The target is a DUF4440 domain-containing protein from an alphaproteobacterium, and the chain used here may be one domain of a longer protein. The binder is a nanobody, a single antibody domain that reaches its target mainly through three loops, CDR1, CDR2 and CDR3. Both chains are numbered sequentially from their first residue, so the nanobody numbers do not follow an antibody scheme.

Target sequence: MMDDGKVWSGEKRFWLEGSEAFDALMDDECLMVFPGMGVMPAMETRDALRHAPRWSSVDFADCKIARPDADTLVLAYKAEGHRDGDTPYRAYCSSTYRCHDHRWKLVQHQQTPLR

The site on the target is largely greasy, with a charged rim. F34, P35, G36 and M37 lie in a loop that leads into a strand carrying V39 and M40. A helix contributes E44, D47, A48 and L49, and a further loop holds H51, A52, P53 and W55. Y89 and Q111 sit on strands, and the charged residues R83 and D86 are in a loop near them. All structures and all binding effects described here were computed with a model; none was measured in a laboratory.

Starting nanobody: QVQLQESGGGLVMTGGSLRLSCAVSGRTLSVLAVAWFRQAPGKEREFVSGMYVLRGITYSADSVKDRFTISRDKTKNTVYLQMNSLKPEDTAVYYCAARDAFQGYDERDPDSYKYWGQGTQVTVSS

Each trial was built on the baseline, meaning the best design so far, and compared with it.

Trial 1 was F102Y, in CDR3. In the starting design, the binder's F102 was buried among the target's F34, M37, M40, A48 and L49, an almost wholly nonpolar pocket. The replacement keeps the aromatic ring and adds a hydroxyl group. It was predicted to diminish binding, and the baseline stayed as it was. The model did not settle on a trustworthy placement for Y102, so its contacts cannot be read. A likely reason is that the added polar group is poorly suited to such greasy surroundings.

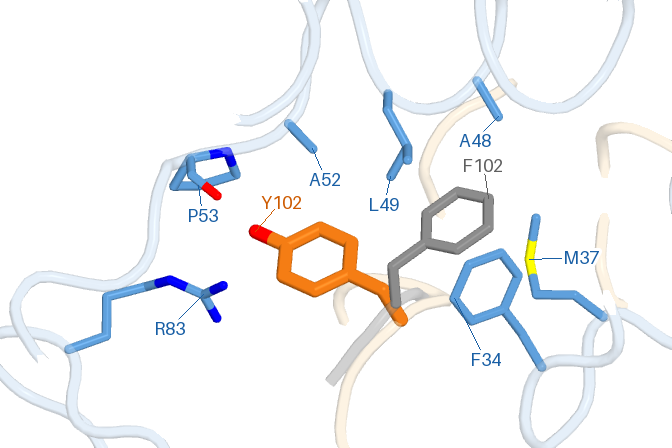
Close-up of F102Y, with the old side chain in gray, the new one in orange and target residues, including F34, M37, A48 and L49, in blue. Here and below, any dashes link polar atoms that lie close in one sampled model; the discussion ignores those that don't recur across predictions.

Trial 2 joined Y52L in CDR2 with Q103Y in CDR3. Y52 lay against the target's G36 and M37, while Q103 rested on W55. Predicted affinity was higher for the pair, which became the new baseline. L52 kept M37 but not G36, and Y103 now reached F34 and Y89 as well as W55. Elsewhere, the binder's R55 gained a hydrogen bond to the backbone of M37, F102 formed a backbone-to-backbone hydrogen bond with G36, and I57 drew away from M37. The aromatic ring of Y103 probably suits its aromatic neighbors, but the trial does not show how much each replacement contributed.

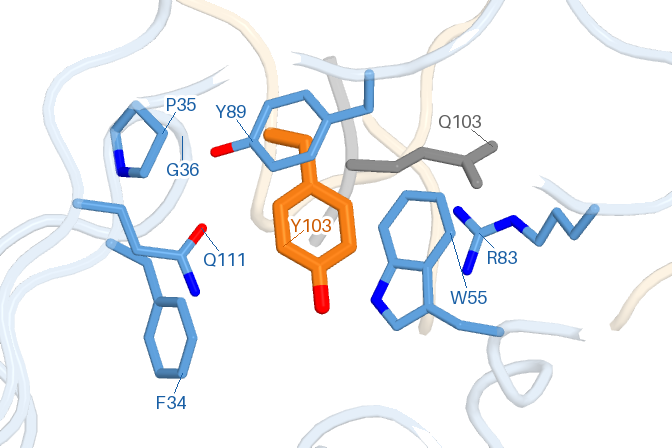
Close-up of Q103Y beside the target's F34, W55, Y89 and nearby residues.

Trial 3 was D100E + F102Y + Y103I, all in CDR3. In the baseline, D100 formed a salt bridge with the target's R83, F102 filled the pocket around F34, M37, M40, A48 and L49, and Y103 lay against F34, W55 and Y89. The combination was computed to be strongly unfavorable, so it was not carried forward. None of the three new side chains was placed reliably. F102Y had already been unfavorable by itself, and the loss of the aromatic ring at 103 may have added to the effect, but the shares cannot be separated.

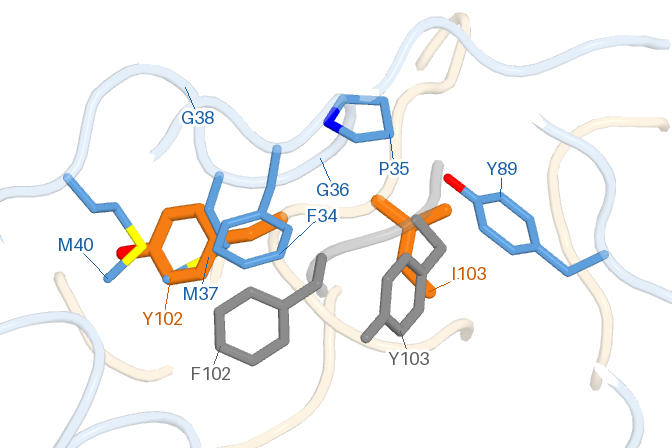
Close-up of F102Y and Y103I, with the variant laid onto the earlier design's pose, near the target's F34, M37, M40 and Y89.

Trial 4 changed one residue, D100Y. The old aspartate held its salt bridge with R83 on the target's rim. Predicted binding was greatly reduced, and the baseline was kept. No dependable position was found for Y100. The replacement removes the negative charge that had been paired with the positive R83, which is the plainest explanation available.

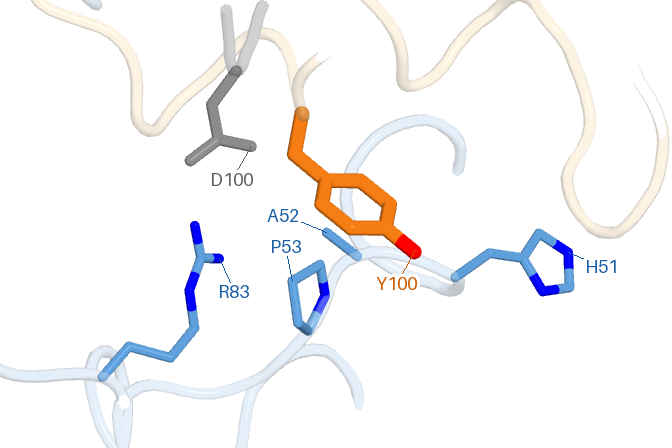
Close-up of D100Y near the target's H51, A52, P53 and R83.

Trial 5 paired A101L with D106P in CDR3. A101 touched M37 and shared a backbone-to-backbone hydrogen bond with it; D106 was only marginally near the target's R115. The pair was predicted to weaken binding and was set aside. L101 still lay against M37, but the backbone hydrogen bond was gone. P106 rested on R115, and Y103 picked up a hydrogen bond to R83, yet R27, V31 and L54 lost their contacts with P53, A52 and M37 respectively. The lost contacts may have outweighed the new ones, though the trial does not show which replacement was responsible.

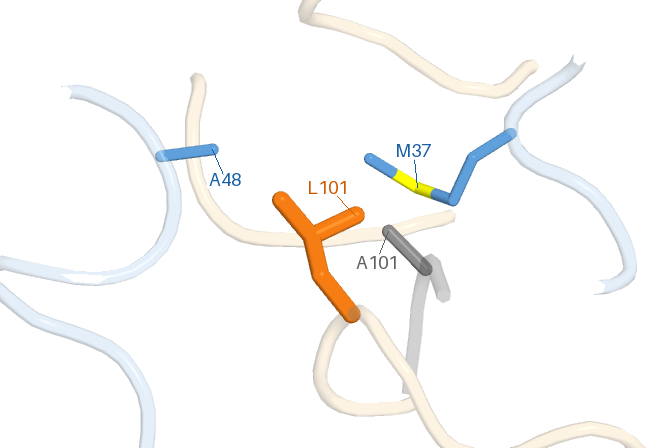
Close-up of A101L beside the target's M37 and A48.

Trial 6 was R55N, in CDR2. R55 lay along M37, made a hydrogen bond to that residue's backbone, and formed a salt bridge with E44 on the target's helix. For asparagine in its place, predicted affinity was lower, and the baseline did not change. N55 had no reliable placement. Asparagine is shorter and uncharged, so it probably could not replace what the long, positive side chain had provided.

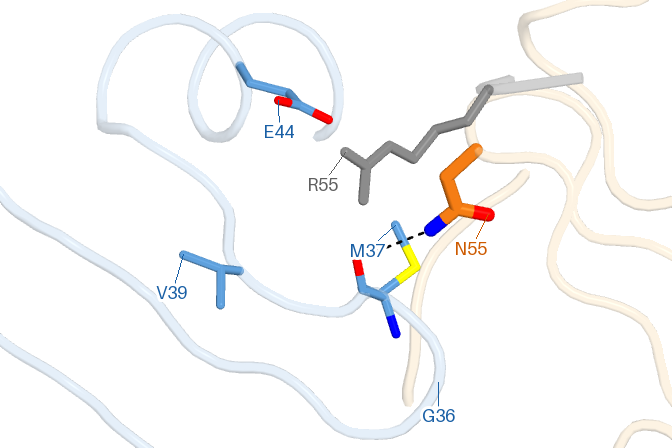
Close-up of R55N near the target's G36, M37, V39 and E44.

Trial 7 returned to the same position with R55K. The residue being replaced was the same arginine, with its contacts to M37 and E44. This time predicted binding was improved, and K55 was carried into the baseline. The lysine still lay against M37 and made hydrogen bonds to the backbones of both M37 and V39, while the salt bridge with E44 was no longer seen. A long, positively charged side chain therefore appears to suit this spot, even without a direct pairing to E44.

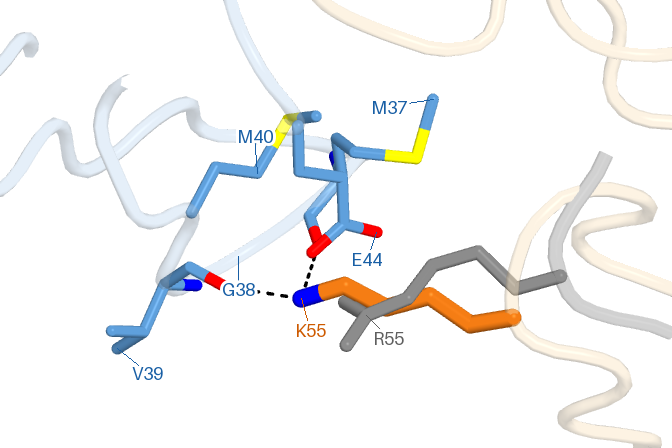
Close-up of R55K near the target's M37, V39, M40 and E44.

Trial 8 was L54Y, also in CDR2. L54 had a single neighbor on the target, M37. The replacement was predicted to boost binding and became part of the baseline. Y54 spread over M37, M40 and A48 and formed a hydrogen bond to D47, and the binder's Y103 also came to rest against R83. Tyrosine probably works here because its ring can cover nonpolar surface while its hydroxyl group meets a polar residue at the edge.

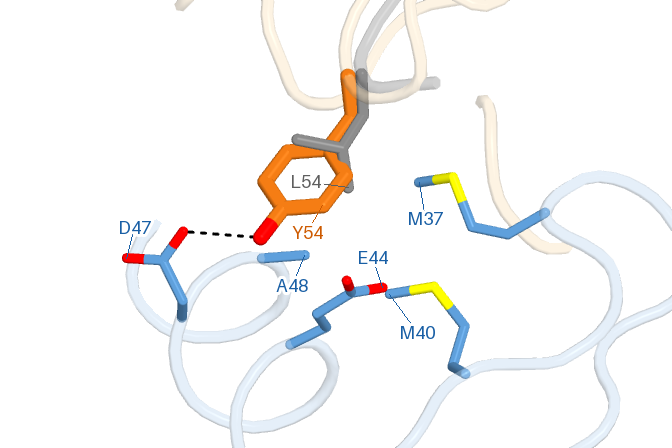
Close-up of L54Y near the target's M37, M40, D47 and A48.

Trial 9 was Y103V. In the baseline, Y103 was surrounded by the target's F34, W55, R83, Y89 and Q111. Valine was computed to be unfavorable there, and Y103 was retained. V103 kept W55 and Y89 but lost F34, R83 and Q111. The smaller side chain, which has no aromatic ring, probably leaves part of this surface uncovered.

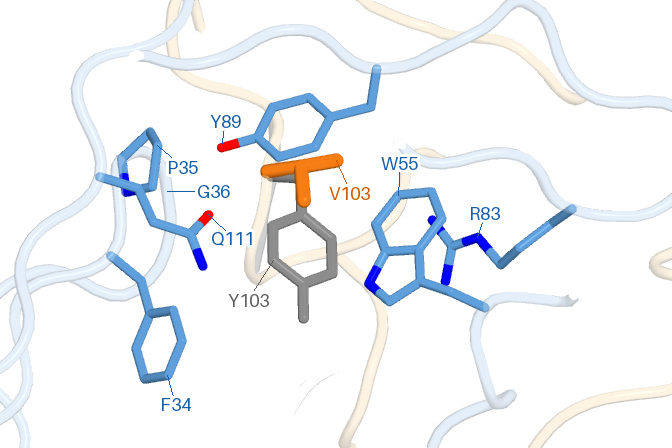
Close-up of Y103V near the target's F34, W55, R83, Y89 and Q111.

Trial 10 tested K55Y. K55 lay against M37 and held hydrogen bonds to the backbones of M37 and V39. The change was predicted to diminish binding severely, leaving the baseline as it stood. Y55 could not be placed with confidence. Tyrosine is large enough to make contacts but lacks the positive charge, which may be what matters near E44.

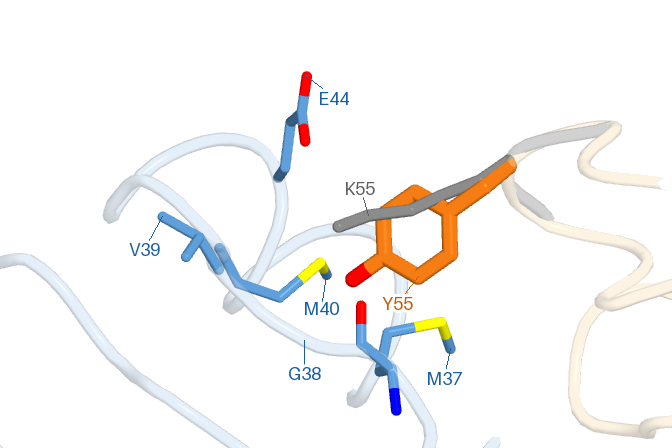
Close-up of K55Y, with the variant laid onto the earlier design's pose, near the target's M37, V39, M40 and E44.

Trial 11 combined A101M + F102N + Y103I, three neighbors in CDR3. A101 paired with M37 through the backbone and touched its side chain, F102 sat among F34, M37, A48 and L49 with a backbone hydrogen bond to G36, and Y103 covered F34, W55, R83, Y89 and Q111. Predicted affinity was far lower, and none of the three was kept. All three new side chains lacked a reliable placement. Putting polar asparagine in a nonpolar pocket is a plausible contributor, but the trial cannot divide the loss among the replacements.

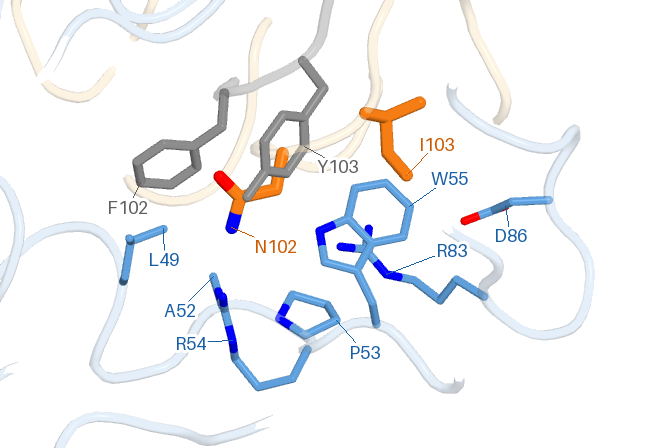
Close-up of F102N and Y103I near the target's L49, P53, W55 and R83.

Trial 12 was R27K + K55Y, joining a CDR1 change to one already seen in CDR2. R27 rested on the target's P53, and K55 made its contacts with M37 and V39. The pair was computed to be highly unfavorable and was dropped. Neither new residue was placed dependably. K55Y alone had given a similarly large predicted loss, so this result says little about R27K.

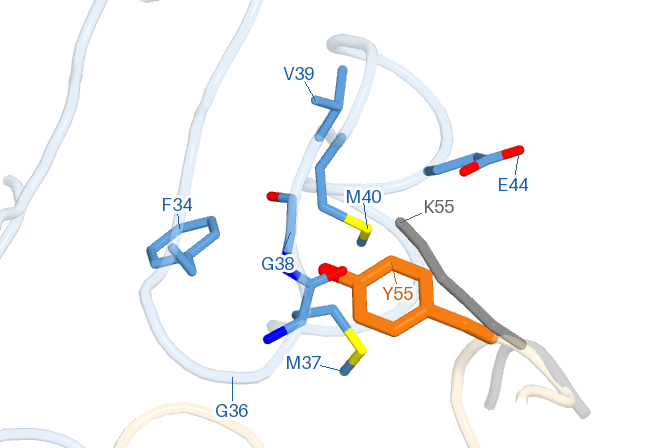
Close-up of K55Y, with the variant laid onto the earlier design's pose, near the target's M37, V39, M40 and E44.

Trial 13 was Y115H, near the end of CDR3. Y115 was only just within reach of D84 on the target. Predicted binding was essentially unchanged, and the tyrosine stayed in the baseline. H115 had no lasting contact with the target, while Y105 moved against P35. With so little contact at position 115 to begin with, a neutral result is unsurprising.

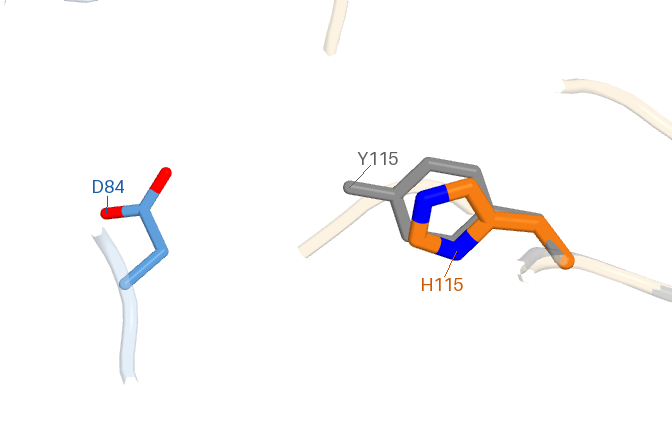
Close-up of Y115H near the target's D84.

Trial 14 combined Y103V with G104A. Y103 had its broad set of contacts with F34, W55, R83, Y89 and Q111, and G104 was marginally close to P35 and G36. Predicted binding was reduced, and the baseline was unaltered. V103 again touched only W55 and Y89, and A104 remained just near G36. The loss matches that of Y103V alone in direction, so the effect of G104A remains unclear.

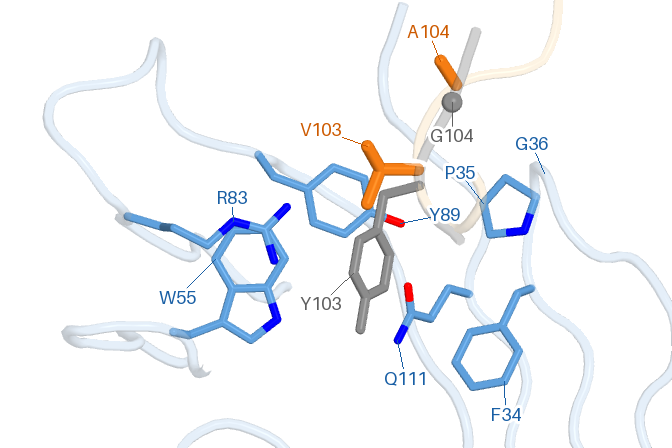
Close-up of Y103V and G104A near the target's F34, G36, W55, R83 and Y89.

Trial 15 was V31T + E107D + K114Q, one change in CDR1 and two in CDR3. V31 touched A52, E107 had no steady contact with the target, and K114 formed salt bridges with D84 and D86. Predicted affinity was higher, and all three replacements entered the baseline. T31 lay against H51 and A52, D107 still made no steady contact, and Q114 was left only slightly near D86. Y115 gained a hydrogen bond to D86, while R27 ended up close to the similarly charged R83. The contacts do not fully explain the gain, given the lost salt bridges, and no single replacement can be credited.

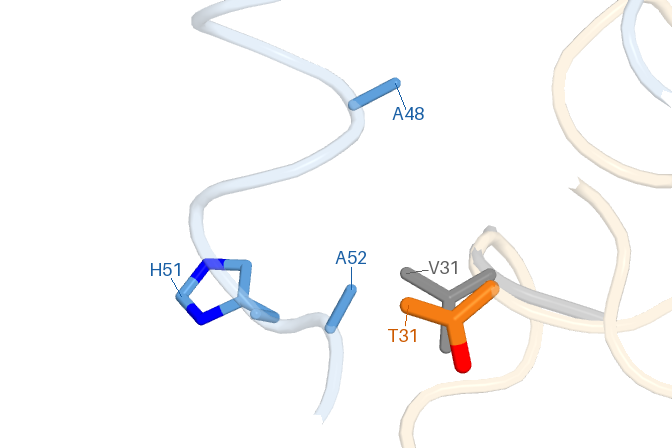
Close-up of V31T near the target's A48, H51 and A52.

Trial 16 was R99K + Y115F in CDR3. R99 was at the margin of contact with G36, and Y115 now held its hydrogen bond to D86. The combination was predicted to cut binding sharply, so the baseline was preserved. Neither K99 nor F115 kept a steady contact. T28 also lost H51, and the backbone hydrogen bonds from A101 to M37 and from G104 to G36 disappeared. Phenylalanine has no hydroxyl group with which to keep the hydrogen bond to D86, which may be part of the reason, but R99K was not tested separately.

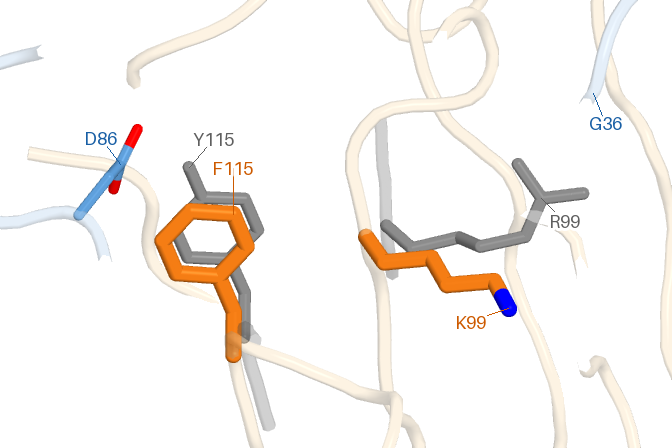
Close-up of Y115F and R99K near the target's G36 and D86.

Trial 17 was L52W + F102L + Y105V, spanning CDR2 and CDR3. L52 lay against M37; F102 occupied its pocket of F34, M37, A48 and L49 and paired with G36 through the backbone; Y105 touched P113 and made a hydrogen bond to the backbone of L114. Predicted binding was much reduced, and none of the changes was adopted. No new side chain had a trustworthy position. Valine cannot make the side-chain hydrogen bond that Y105 made, which may have contributed, but three simultaneous changes leave the cause open.

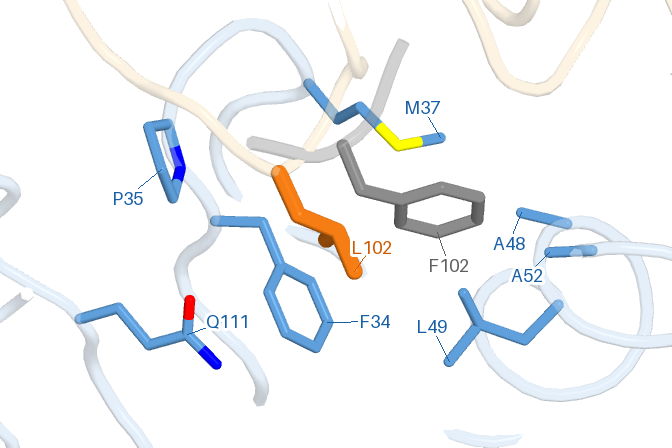
Close-up of F102L near the target's F34, M37, A48 and L49.

The best design overall was the baseline set in trial 15. It carries V31T, Y52L, L54Y, R55K, Q103Y, E107D and K114Q, and its predicted affinity is far higher than that of the starting nanobody.

Final nanobody: QVQLQESGGGLVMTGGSLRLSCAVSGRTLSTLAVAWFRQAPGKEREFVSGMLVYKGITYSADSVKDRFTISRDKTKNTVYLQMNSLKPEDTAVYYCAARDAFYGYDDRDPDSYQYWGQGTQVTVSS

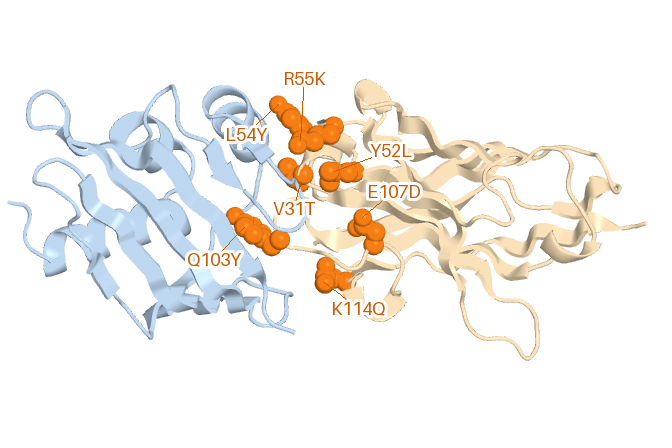
The whole final complex, with the target in pale blue, the binder in pale orange and the side chains that differ from the start as orange spheres.

What this target wants from a binder, as far as the predictions go, is a greasy, aromatic center with well-placed polar and charged groups around it. At the center, the predictions favor phenylalanine at binder position 102, in the pocket of F34, M37, A48 and L49. Tyrosine was unfavorable there by itself, and asparagine and leucine appeared only in combinations that ranked far lower. Position 103 favors a broad aromatic residue: tyrosine spans F34, W55, Y89 and Q111, and valine gave up part of that surface.

In CDR2, position 55 favors a long, positive side chain that reaches the backbones of M37 and V39. Lysine ranked above arginine, while asparagine and tyrosine were both unfavorable. Position 54 favors tyrosine over leucine, combining nonpolar contact with a hydrogen bond to D47. Leucine at 52 came in alongside Q103Y, so its own value is unproven.

At the rim, a negative charge at position 100 is favored opposite R83, and replacing it with tyrosine was costly. Y115 seems useful once it bonds to D86, though the evidence comes from a paired change, and histidine made no difference before that bond had formed. Small A101 and Y105 are best left alone for now, since changes there appeared only in lower-ranked combinations. The gain from V31T, E107D and K114Q belongs to the group as a whole.

The things to avoid are polar groups in the F102 pocket, loss of the aromatic ring at 103, loss of the positive charge at 55 and loss of the negative charge at 100.